Substitutions in a nanobody against a bacterial N-acetyltransferase domain

The target is a bacterial N-acetyltransferase domain-containing protein: MKSSKLKSLSRISTRSVYSGVAEVSIYIKQTERNKGIGKLLMSELIDLSEKNGFWTLQAGIFPENISSLKLHIKFGFREVGRREKLGKMNDQWRDDLLLERRSKLFN

The starting nanobody, numbered sequentially rather than by an antibody scheme, is: EVQLVESGGGVVQPGGSLRLSCVASRIDFDDSVIAWYRQTPGNQRDWLATITAEGGALYADSVKGRFTVSRDNAKNTVYLQMNSLRPEDTALYYCRDQIGDYWGQGTLVTVSS

Computed backbone of the complex, before any changes:
């Protein structure tokens, strides 16, 4: 296991039409969830994304990761779809829930 | 409907202090994430500070050490204490409910000699 917390923001495409779409990732160990650290990290990612001109955020989340799903939904991500066996981890196929958040600042 | 109302803005000399208030209604304040931003004409809104209902806080580097965010859950209010104010702190200050993505109308702070 890497760091006890991690966040990332990456463009999903080099095509200019999708220049404002980014993928986000947030990871926090269960034992590190003090003072709403997940909420702070998500808040920071949203602020950073808006500052850098990203009008849409995407997240791919394992359906079993209930805490991450709740966090993303709380911040206005909506479930777009379930991608069957998209990932492979420890020789096991994993479905991926695709979530998206559209910023109200970019109209 | 959700409403956020900022107050406490005004004119102050460089080096002075102000405390801004953000009163929120019709949100789940006890599970809220409230942030402060500021905006100058022709520019994007700049994030300043964020506070969770649990008391966690995060600050932009530009204001760390000078600004302090706090909250009073009994009054559904978040405060921004601004110390050692500089002319470049002159801006319209907004609070935002980041979970519901609602904004207040802003309160003007002018720091001038």
């Amino acid at each position: 296991m890497k760091s006890s917390k991690l966040k990332s923001l990456s463009r999903i495409s080099t095509r200019s039409v999708y220049s404002g779409v980014a993928e986000v990732s947030i990871y926090i160990k269960q034992t590190e969830r003090n003072k709403g650290i997940g909420k702070l990290l998500m808040s920071e990612l949203i602020d950073l994304s808006e500052k850098n001109g990203f009008w849409t955020l995407q997240a791919g989340i394992f359906p079993e990761n209930i805490s991450s799903l709740k966090l993303h939904i709380k911040f206005g991500f909506r479930e777009v779809g379930r991608r069957e066996k998209l990932g492979k981890m420890n020789d096991q196929w994993r479905d991926d829930l695709l979530l998206e958040r559209r910023s109200k600042l970019f109209n | 409907e959700v409403q956020l109302v900022e107050s406490g803005g005004g004119v102050v000399q460089p080096g002075g202090s102000l405390r801004l208030s953000c009163v929120a209604s019709r949100i789940d304040f006890d599970d809220s994430v409230i942030a402060w931003y500021r905006q100058t004409p022709g520019n994007q809104r700049d994030w300043l500070a964020t506070i969770t209902a649990e008391g966690g806080a995060l600050y932009a580097d530009s204001v760390k050490g000078r600004f302090t965010v706090s909250r009073d859950n009994a009054k559904n209010t978040v405060y921004l204490q601004m110390n050692s104010l500089r002319p470049e702190d002159t801006a319209l200050y907004y609070c935002r409910d980041q979970i519901g993505d609602y904004w207040g109308q802003g309160t003007l702070v002018t720091v001038s000699s």

All structures and effects here are computed, not measured, and real binding may differ.

The first candidate is p.Gly56Ile + p.Leu58Ser, in the binder's CDR2 loop. Gly56 grazes target Lys35 and Leu40, while Leu58 rests against target Leu40 and Glu44. The pair is predicted to improve binding and becomes the incumbent. Ile56 packs against target Gly36 and Ile37, and Ser58 keeps Leu40 while hydrogen bonding to Glu44. Either the added hydrophobic surface or the polar partner for Glu44 could outweigh the bonds lost elsewhere.

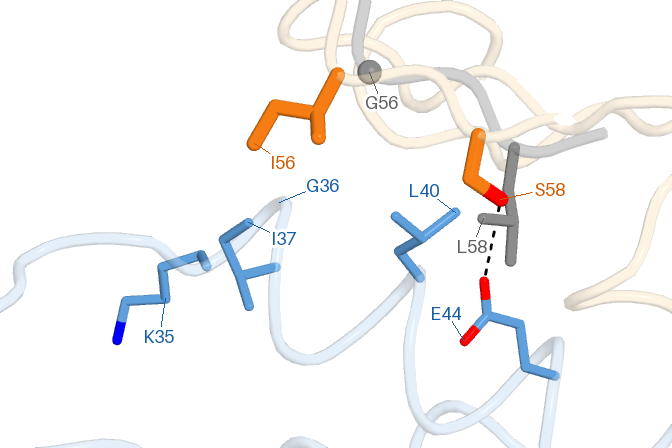
p.Gly56Ile + p.Leu58Ser by target Ile37, Leu40 and Glu44, with old side chains gray, new ones orange and target residues blue. Here and below, any dashes link polar atoms that lie close in one sampled model; only those that persist from model to model count as bonds in the text.

Next comes p.Thr52His, at a CDR2 residue that leans on target Leu40. The predicted consequence is severe impairment. No reliable pose emerges, perhaps because the ring is too bulky here.

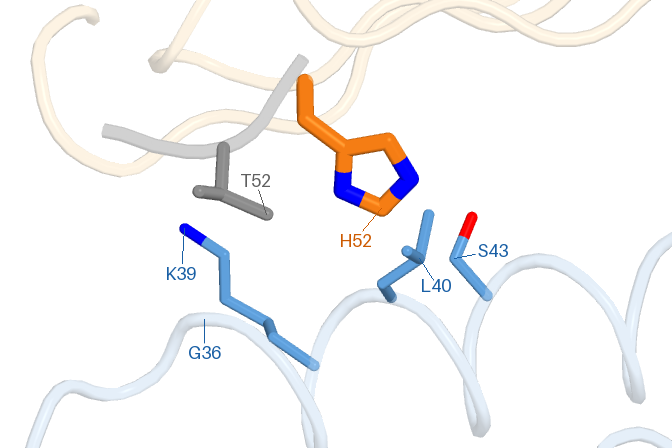
p.Thr52His near target Gly36, Lys39 and Leu40.

The same threonine, against target Leu40, is tested with p.Thr52Val. In silico it looks like an upgrade, and it is kept. Val52 contacts target Gly36, Lys39 and Leu40, and the binder's Trp47, Arg96 and Gln98 gain polar bonds to target Asp47. Trading a hydroxyl for a methyl likely suits this nonpolar patch without adding bulk.

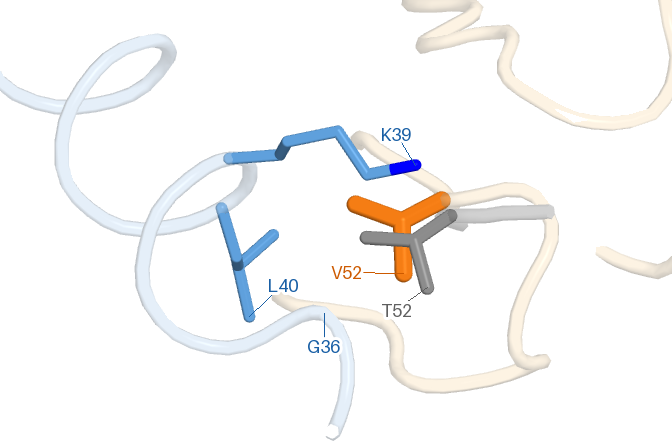
p.Thr52Val with target Gly36, Lys39 and Leu40.

In p.Glu54Met + p.Ser58Asn, the original CDR2 glutamate touches target Lys35 and Gly36 and pairs with Lys39, while the serine meets target Leu40 and Glu44. This is expected to weaken binding greatly. The model finds no convincing complex; losing the salt bridge is one possible cause.

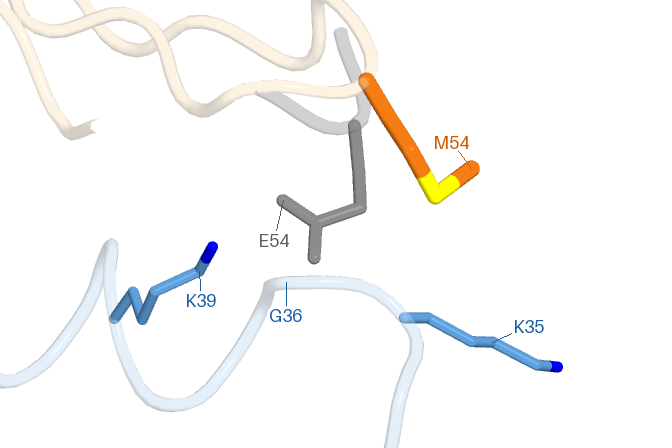
p.Glu54Met on the incumbent's pose, by target Lys35, Gly36 and Lys39.

The binder is then changed by p.Asp31Tyr + p.Ser58Trp + p.Gln98Tyr. Asp31 in CDR1 bridges target Lys39 and Lys74, Ser58 meets target Leu40 and Glu44, and Gln98 in CDR3 hydrogen bonds to target Ser43 and Asp47. A major loss of binding is expected. The pose is uncertain, and any of these aromatics could crowd out a polar contact.

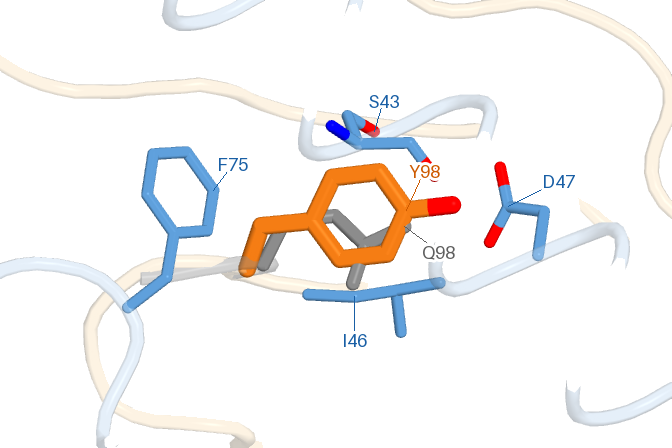
p.Gln98Tyr on the incumbent's pose, near target Ser43 and Asp47.

The CDR3 candidate p.Ile99Val + p.Gly100Asn + p.Asp101Arg replaces an isoleucine lying against target Lys74 and Phe75, a glycine skimming target Lys104, and an aspartate that touches Lys104 and pairs with target Arg101. Computationally it is a step up, and all three substitutions carry forward. Val99 keeps the packing, and Asn100 has no stable partner. The binder's new Arg101 lies on target Ile46 and forms salt bridges with Asp47 and Glu50. Those acids plausibly offset the nearby positive charge of target Arg101, though no substitution is tested alone.

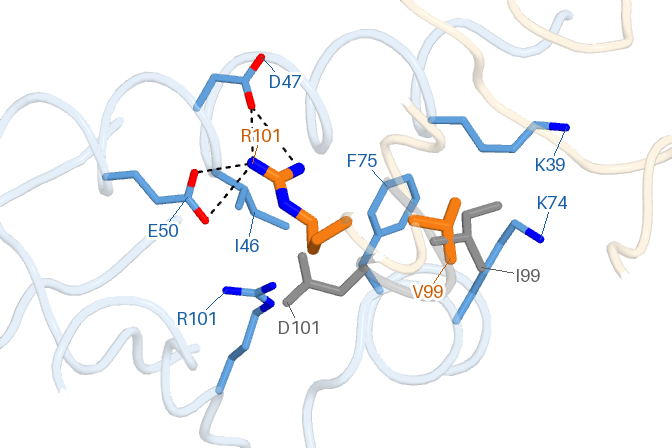
p.Asp101Arg + p.Ile99Val with target Asp47, Glu50, Lys74 and Phe75.

With p.Ile56Val + p.Ser58Asp + p.Arg96Leu, the outgoing residues are Ile56 on target Lys35 and Ile37, Ser58 on target Leu40, and CDR3's Arg96, paired with target Asp47 and Glu50. Predicted binding suffers badly. Val56 hardly reaches the target, Asp58 sits near target Glu44, and Leu96 holds nothing steadily. Lost packing, repulsion or lost salt bridges could each contribute.

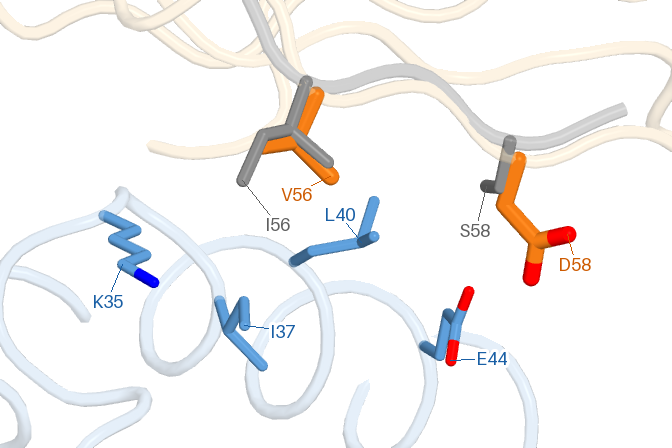
p.Ile56Val + p.Ser58Asp near target Lys35, Ile37, Leu40 and Glu44.

Next is p.Val52Phe + p.Arg96Pro + p.Val99Phe. Val52 sits on target Gly36, Lys39 and Leu40, Arg96 bridges target Asp47 and Glu50, and Val99 touches target Lys74 and Phe75. What follows in the model is strong impairment, with no dependable pose. The rings may not fit, and proline both removes a charge and constrains the backbone.

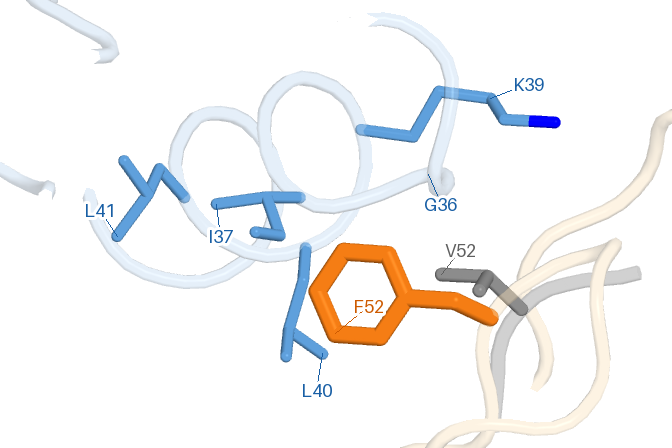
p.Val52Phe on the incumbent's pose, by target Gly36, Lys39 and Leu40.

Now p.Ser58Asp is tried alone, where serine touches target Leu40. In silico it looks like a wash, so serine stays. Asp58 keeps that contact and seems to tolerate target Glu44 nearby. This suggests that the earlier loss involving Asp58 came from p.Ile56Val, p.Arg96Leu or both.

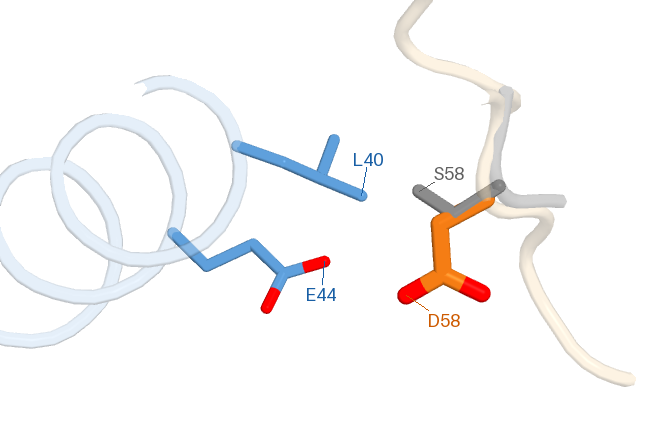
p.Ser58Asp beside target Leu40 and Glu44.

The candidate p.Ile56Gly + p.Val99Ile + p.Arg101Asp restores starting residues. Ile56 contacts target Lys35 and Ile37, Val99 target Lys74 and Phe75, and the binder's Arg101 target Ile46, Asp47 and Glu50. The reversal is predicted to impair binding sharply. Ile99 packs as valine does, but Gly56 only brushes target Leu40 and Asp101 merely touches target Lys104, making those two the likelier causes.

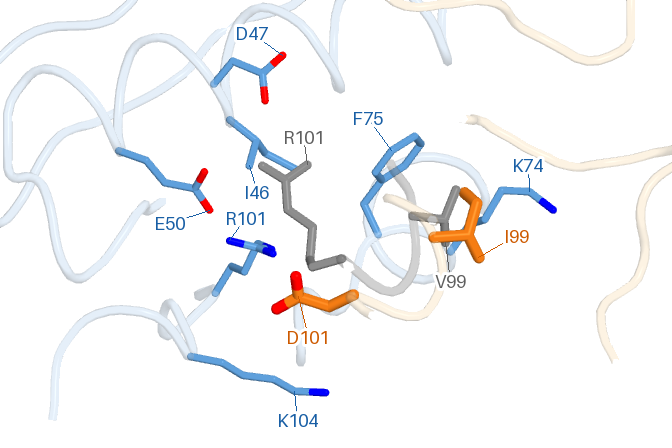
p.Arg101Asp + p.Val99Ile with target Asp47, Glu50, Phe75 and Lys104.

The binder next takes p.Val52Ile + p.Ser58Tyr, where both old residues touch target Leu40 and the valine also meets Gly36 and Lys39. The predicted result is much weaker binding. Tyr58 reaches target Ile37 and Leu40, but Ile52 retains only Gly36, and the binder's Tyr37 and Gln98 lose their hydrogen bonds to target Asp47. Extra bulk may be shifting the binder.

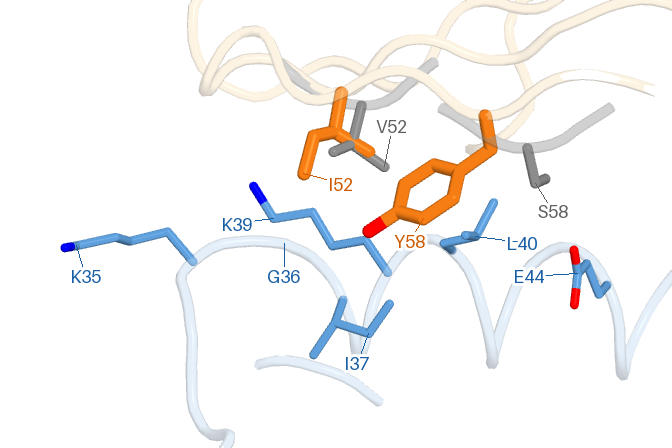
p.Val52Ile + p.Ser58Tyr near target Gly36, Ile37 and Leu40.

p.Asp31Thr replaces an aspartate that bridges target Lys39 and Lys74, with a backbone hydrogen bond and packing at Lys74 too. The computation shows a steep downgrade and no trustworthy pose. As the only change, it suggests that the lysines need this negative charge.

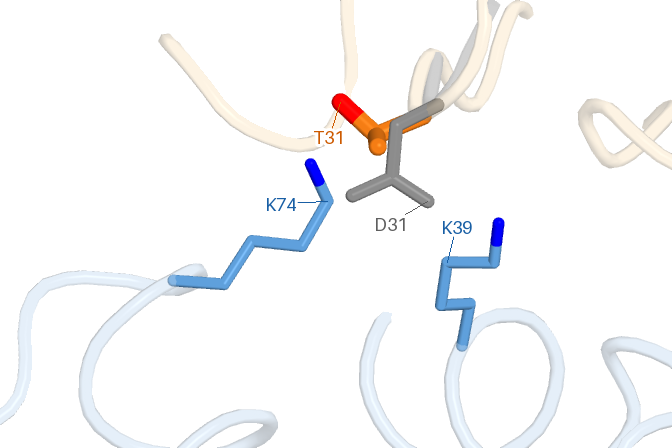
p.Asp31Thr on the incumbent's pose, by target Lys39 and Lys74.

p.Val33Met lengthens a CDR1 side chain that rests on target Lys39. It is expected to harm binding considerably. Met33 also reaches target Leu40 and Ser43, but binder Val52 loses Lys39, and binder Tyr37 and Gln98 lose hydrogen bonds. Methionine appears to gain contacts by displacing its neighbors.

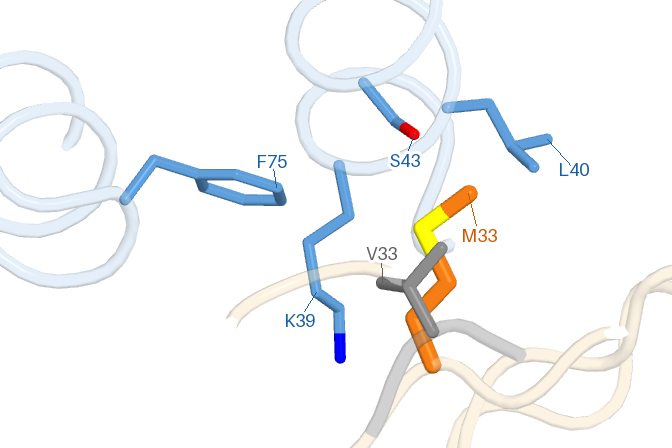
p.Val33Met among target Lys39, Leu40 and Ser43.

In p.Val33Ile + p.Val99Phe + p.Arg101Gln, the valines start on target Lys39 and on target Lys74 and Phe75, respectively, and the arginine on target Ile46, Asp47 and Glu50. Heavy impairment is predicted. Ile33 adds target Phe75, Phe99 keeps the same partners, and Gln101 hydrogen bonds to target Glu50 and touches Leu105. Binder Asp31 loses some of its grip on Lys74, so crowding may compound the missing charge.

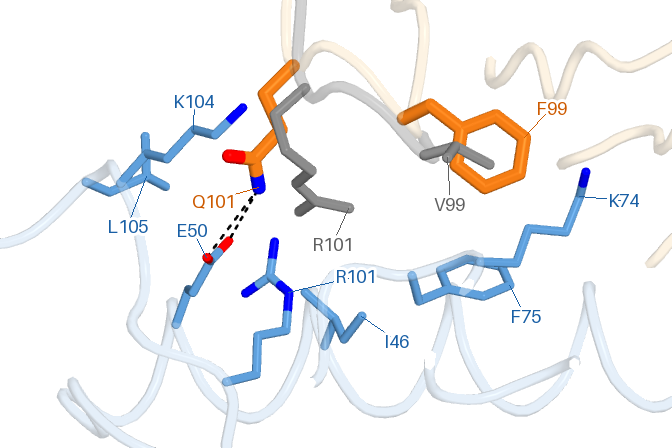
p.Arg101Gln + p.Val99Phe with target Glu50, Lys74, Phe75 and Leu105.

Then comes p.Ala53Gly + p.Gln98Asn + p.Arg101Gly. Ala53 in CDR2 grazes target Lys39, Gln98 bonds to target Ser43 and Asp47, and the binder's Arg101 engages target Ile46, Asp47 and Glu50. In silico this is a clear but moderate downgrade. Gly53 changes little, Asn98 keeps only Ser43, and Gly101 has no lasting contact. Shorter side chains likely leave the acids underserved.

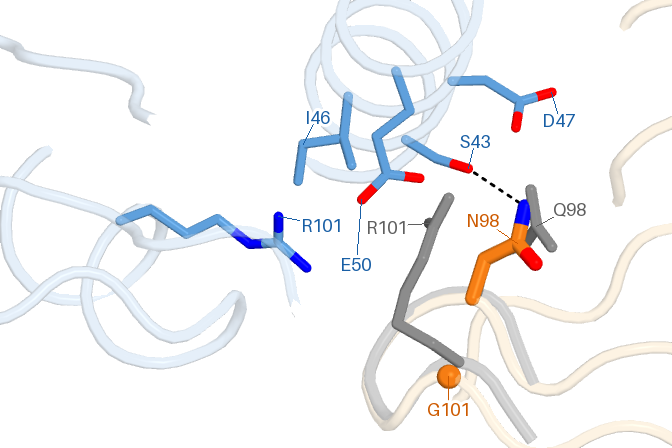
p.Gln98Asn + p.Arg101Gly near target Ser43, Asp47 and Glu50.

p.Ile56Ser + p.Arg96Asn replaces the isoleucine on target Lys35 and Ile37 and an arginine bridging target Asp47 and Glu50. Computed binding falls a long way. No settled pose is found, plausibly because hydrophobic packing and charge pairing are lost together.

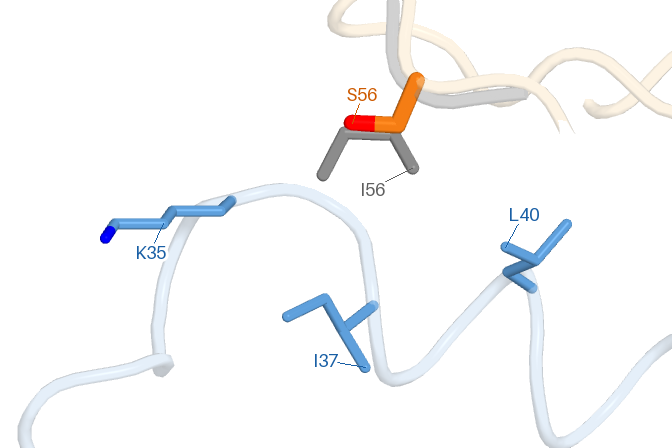
p.Ile56Ser on the incumbent's pose, by target Lys35, Ile37 and Leu40.

The binder is altered by p.Val52Trp + p.Ser58Met, at residues that share target Leu40, with valine also on Gly36 and Lys39. The expected effect is a large loss. The model cannot place this candidate reliably, and tryptophan may simply be too large.

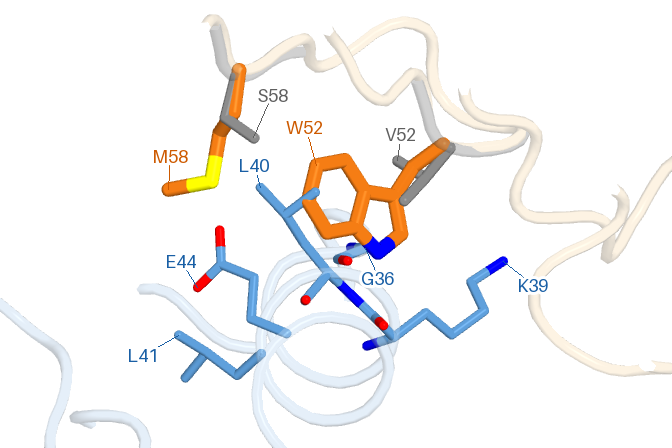
p.Val52Trp + p.Ser58Met on the incumbent's pose, near target Gly36, Leu40 and Glu44.

p.Val52Leu + p.Arg101Ser replaces the valine on target Gly36, Lys39 and Leu40 and the arginine on target Ile46, Asp47 and Glu50. As modelled, it looks like a major downgrade. Leu52 loses Lys39, and binder Glu54 comes off target Lys35 and Gly36. Ser101 hydrogen bonds to target Arg101 but leaves the acids. Since the Gly101 candidate loses less, leucine's bulk may share the blame.

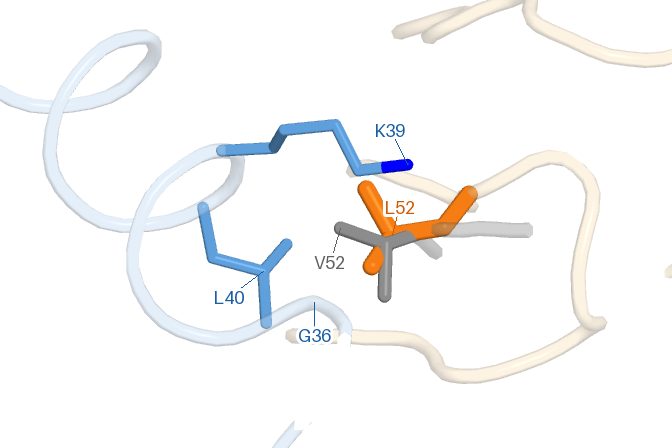
p.Val52Leu with target Gly36, Lys39 and Leu40.

The best design carries p.Thr52Val + p.Gly56Ile + p.Leu58Ser + p.Ile99Val + p.Gly100Asn + p.Asp101Arg. It has a confidently modelled interface and is predicted to bind far better than the start: EVQLVESGGGVVQPGGSLRLSCVASRIDFDDSVIAWYRQTPGNQRDWLATIVAEGIASYADSVKGRFTVSRDNAKNTVYLQMNSLRPEDTALYYCRDQVNRYWGQGTLVTVSS

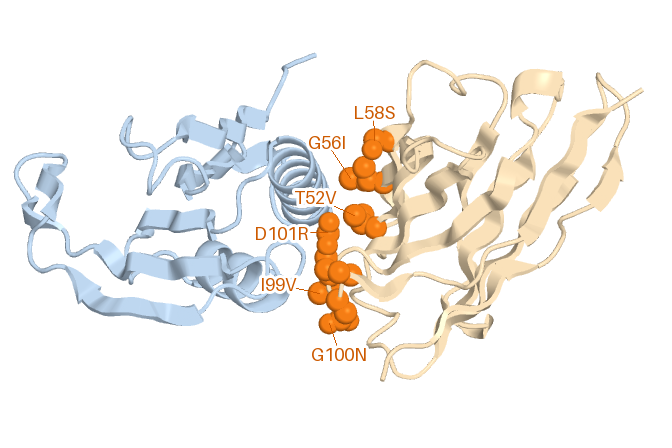
The final complex, with the target pale blue, the binder pale orange and the substituted side chains as orange spheres.

The predictions favor a binder that matches two charged regions of this target. Target Lys39 and Lys74 call for an acid at binder position 31, with Glu54 also serving Lys39. Target Asp47 and Glu50 favor arginines at binder positions 96 and 101, although that evidence comes from combined substitutions. Binder Tyr37 and Gln98 add hydrogen bonds to Asp47.

Around these charges, the model prefers compact hydrophobic side chains in the binder: valine at 33 and 52 against target Lys39 and the Gly36 to Leu40 stretch, isoleucine at 56 against target Ile37, and valine at 99 against target Lys74 and Phe75. Position 58 accepts serine or aspartate. The changes to avoid are removing these paired charges, shrinking residue 56, and enlarging residue 33 or 52, since every candidate with one of these is predicted to bind less well.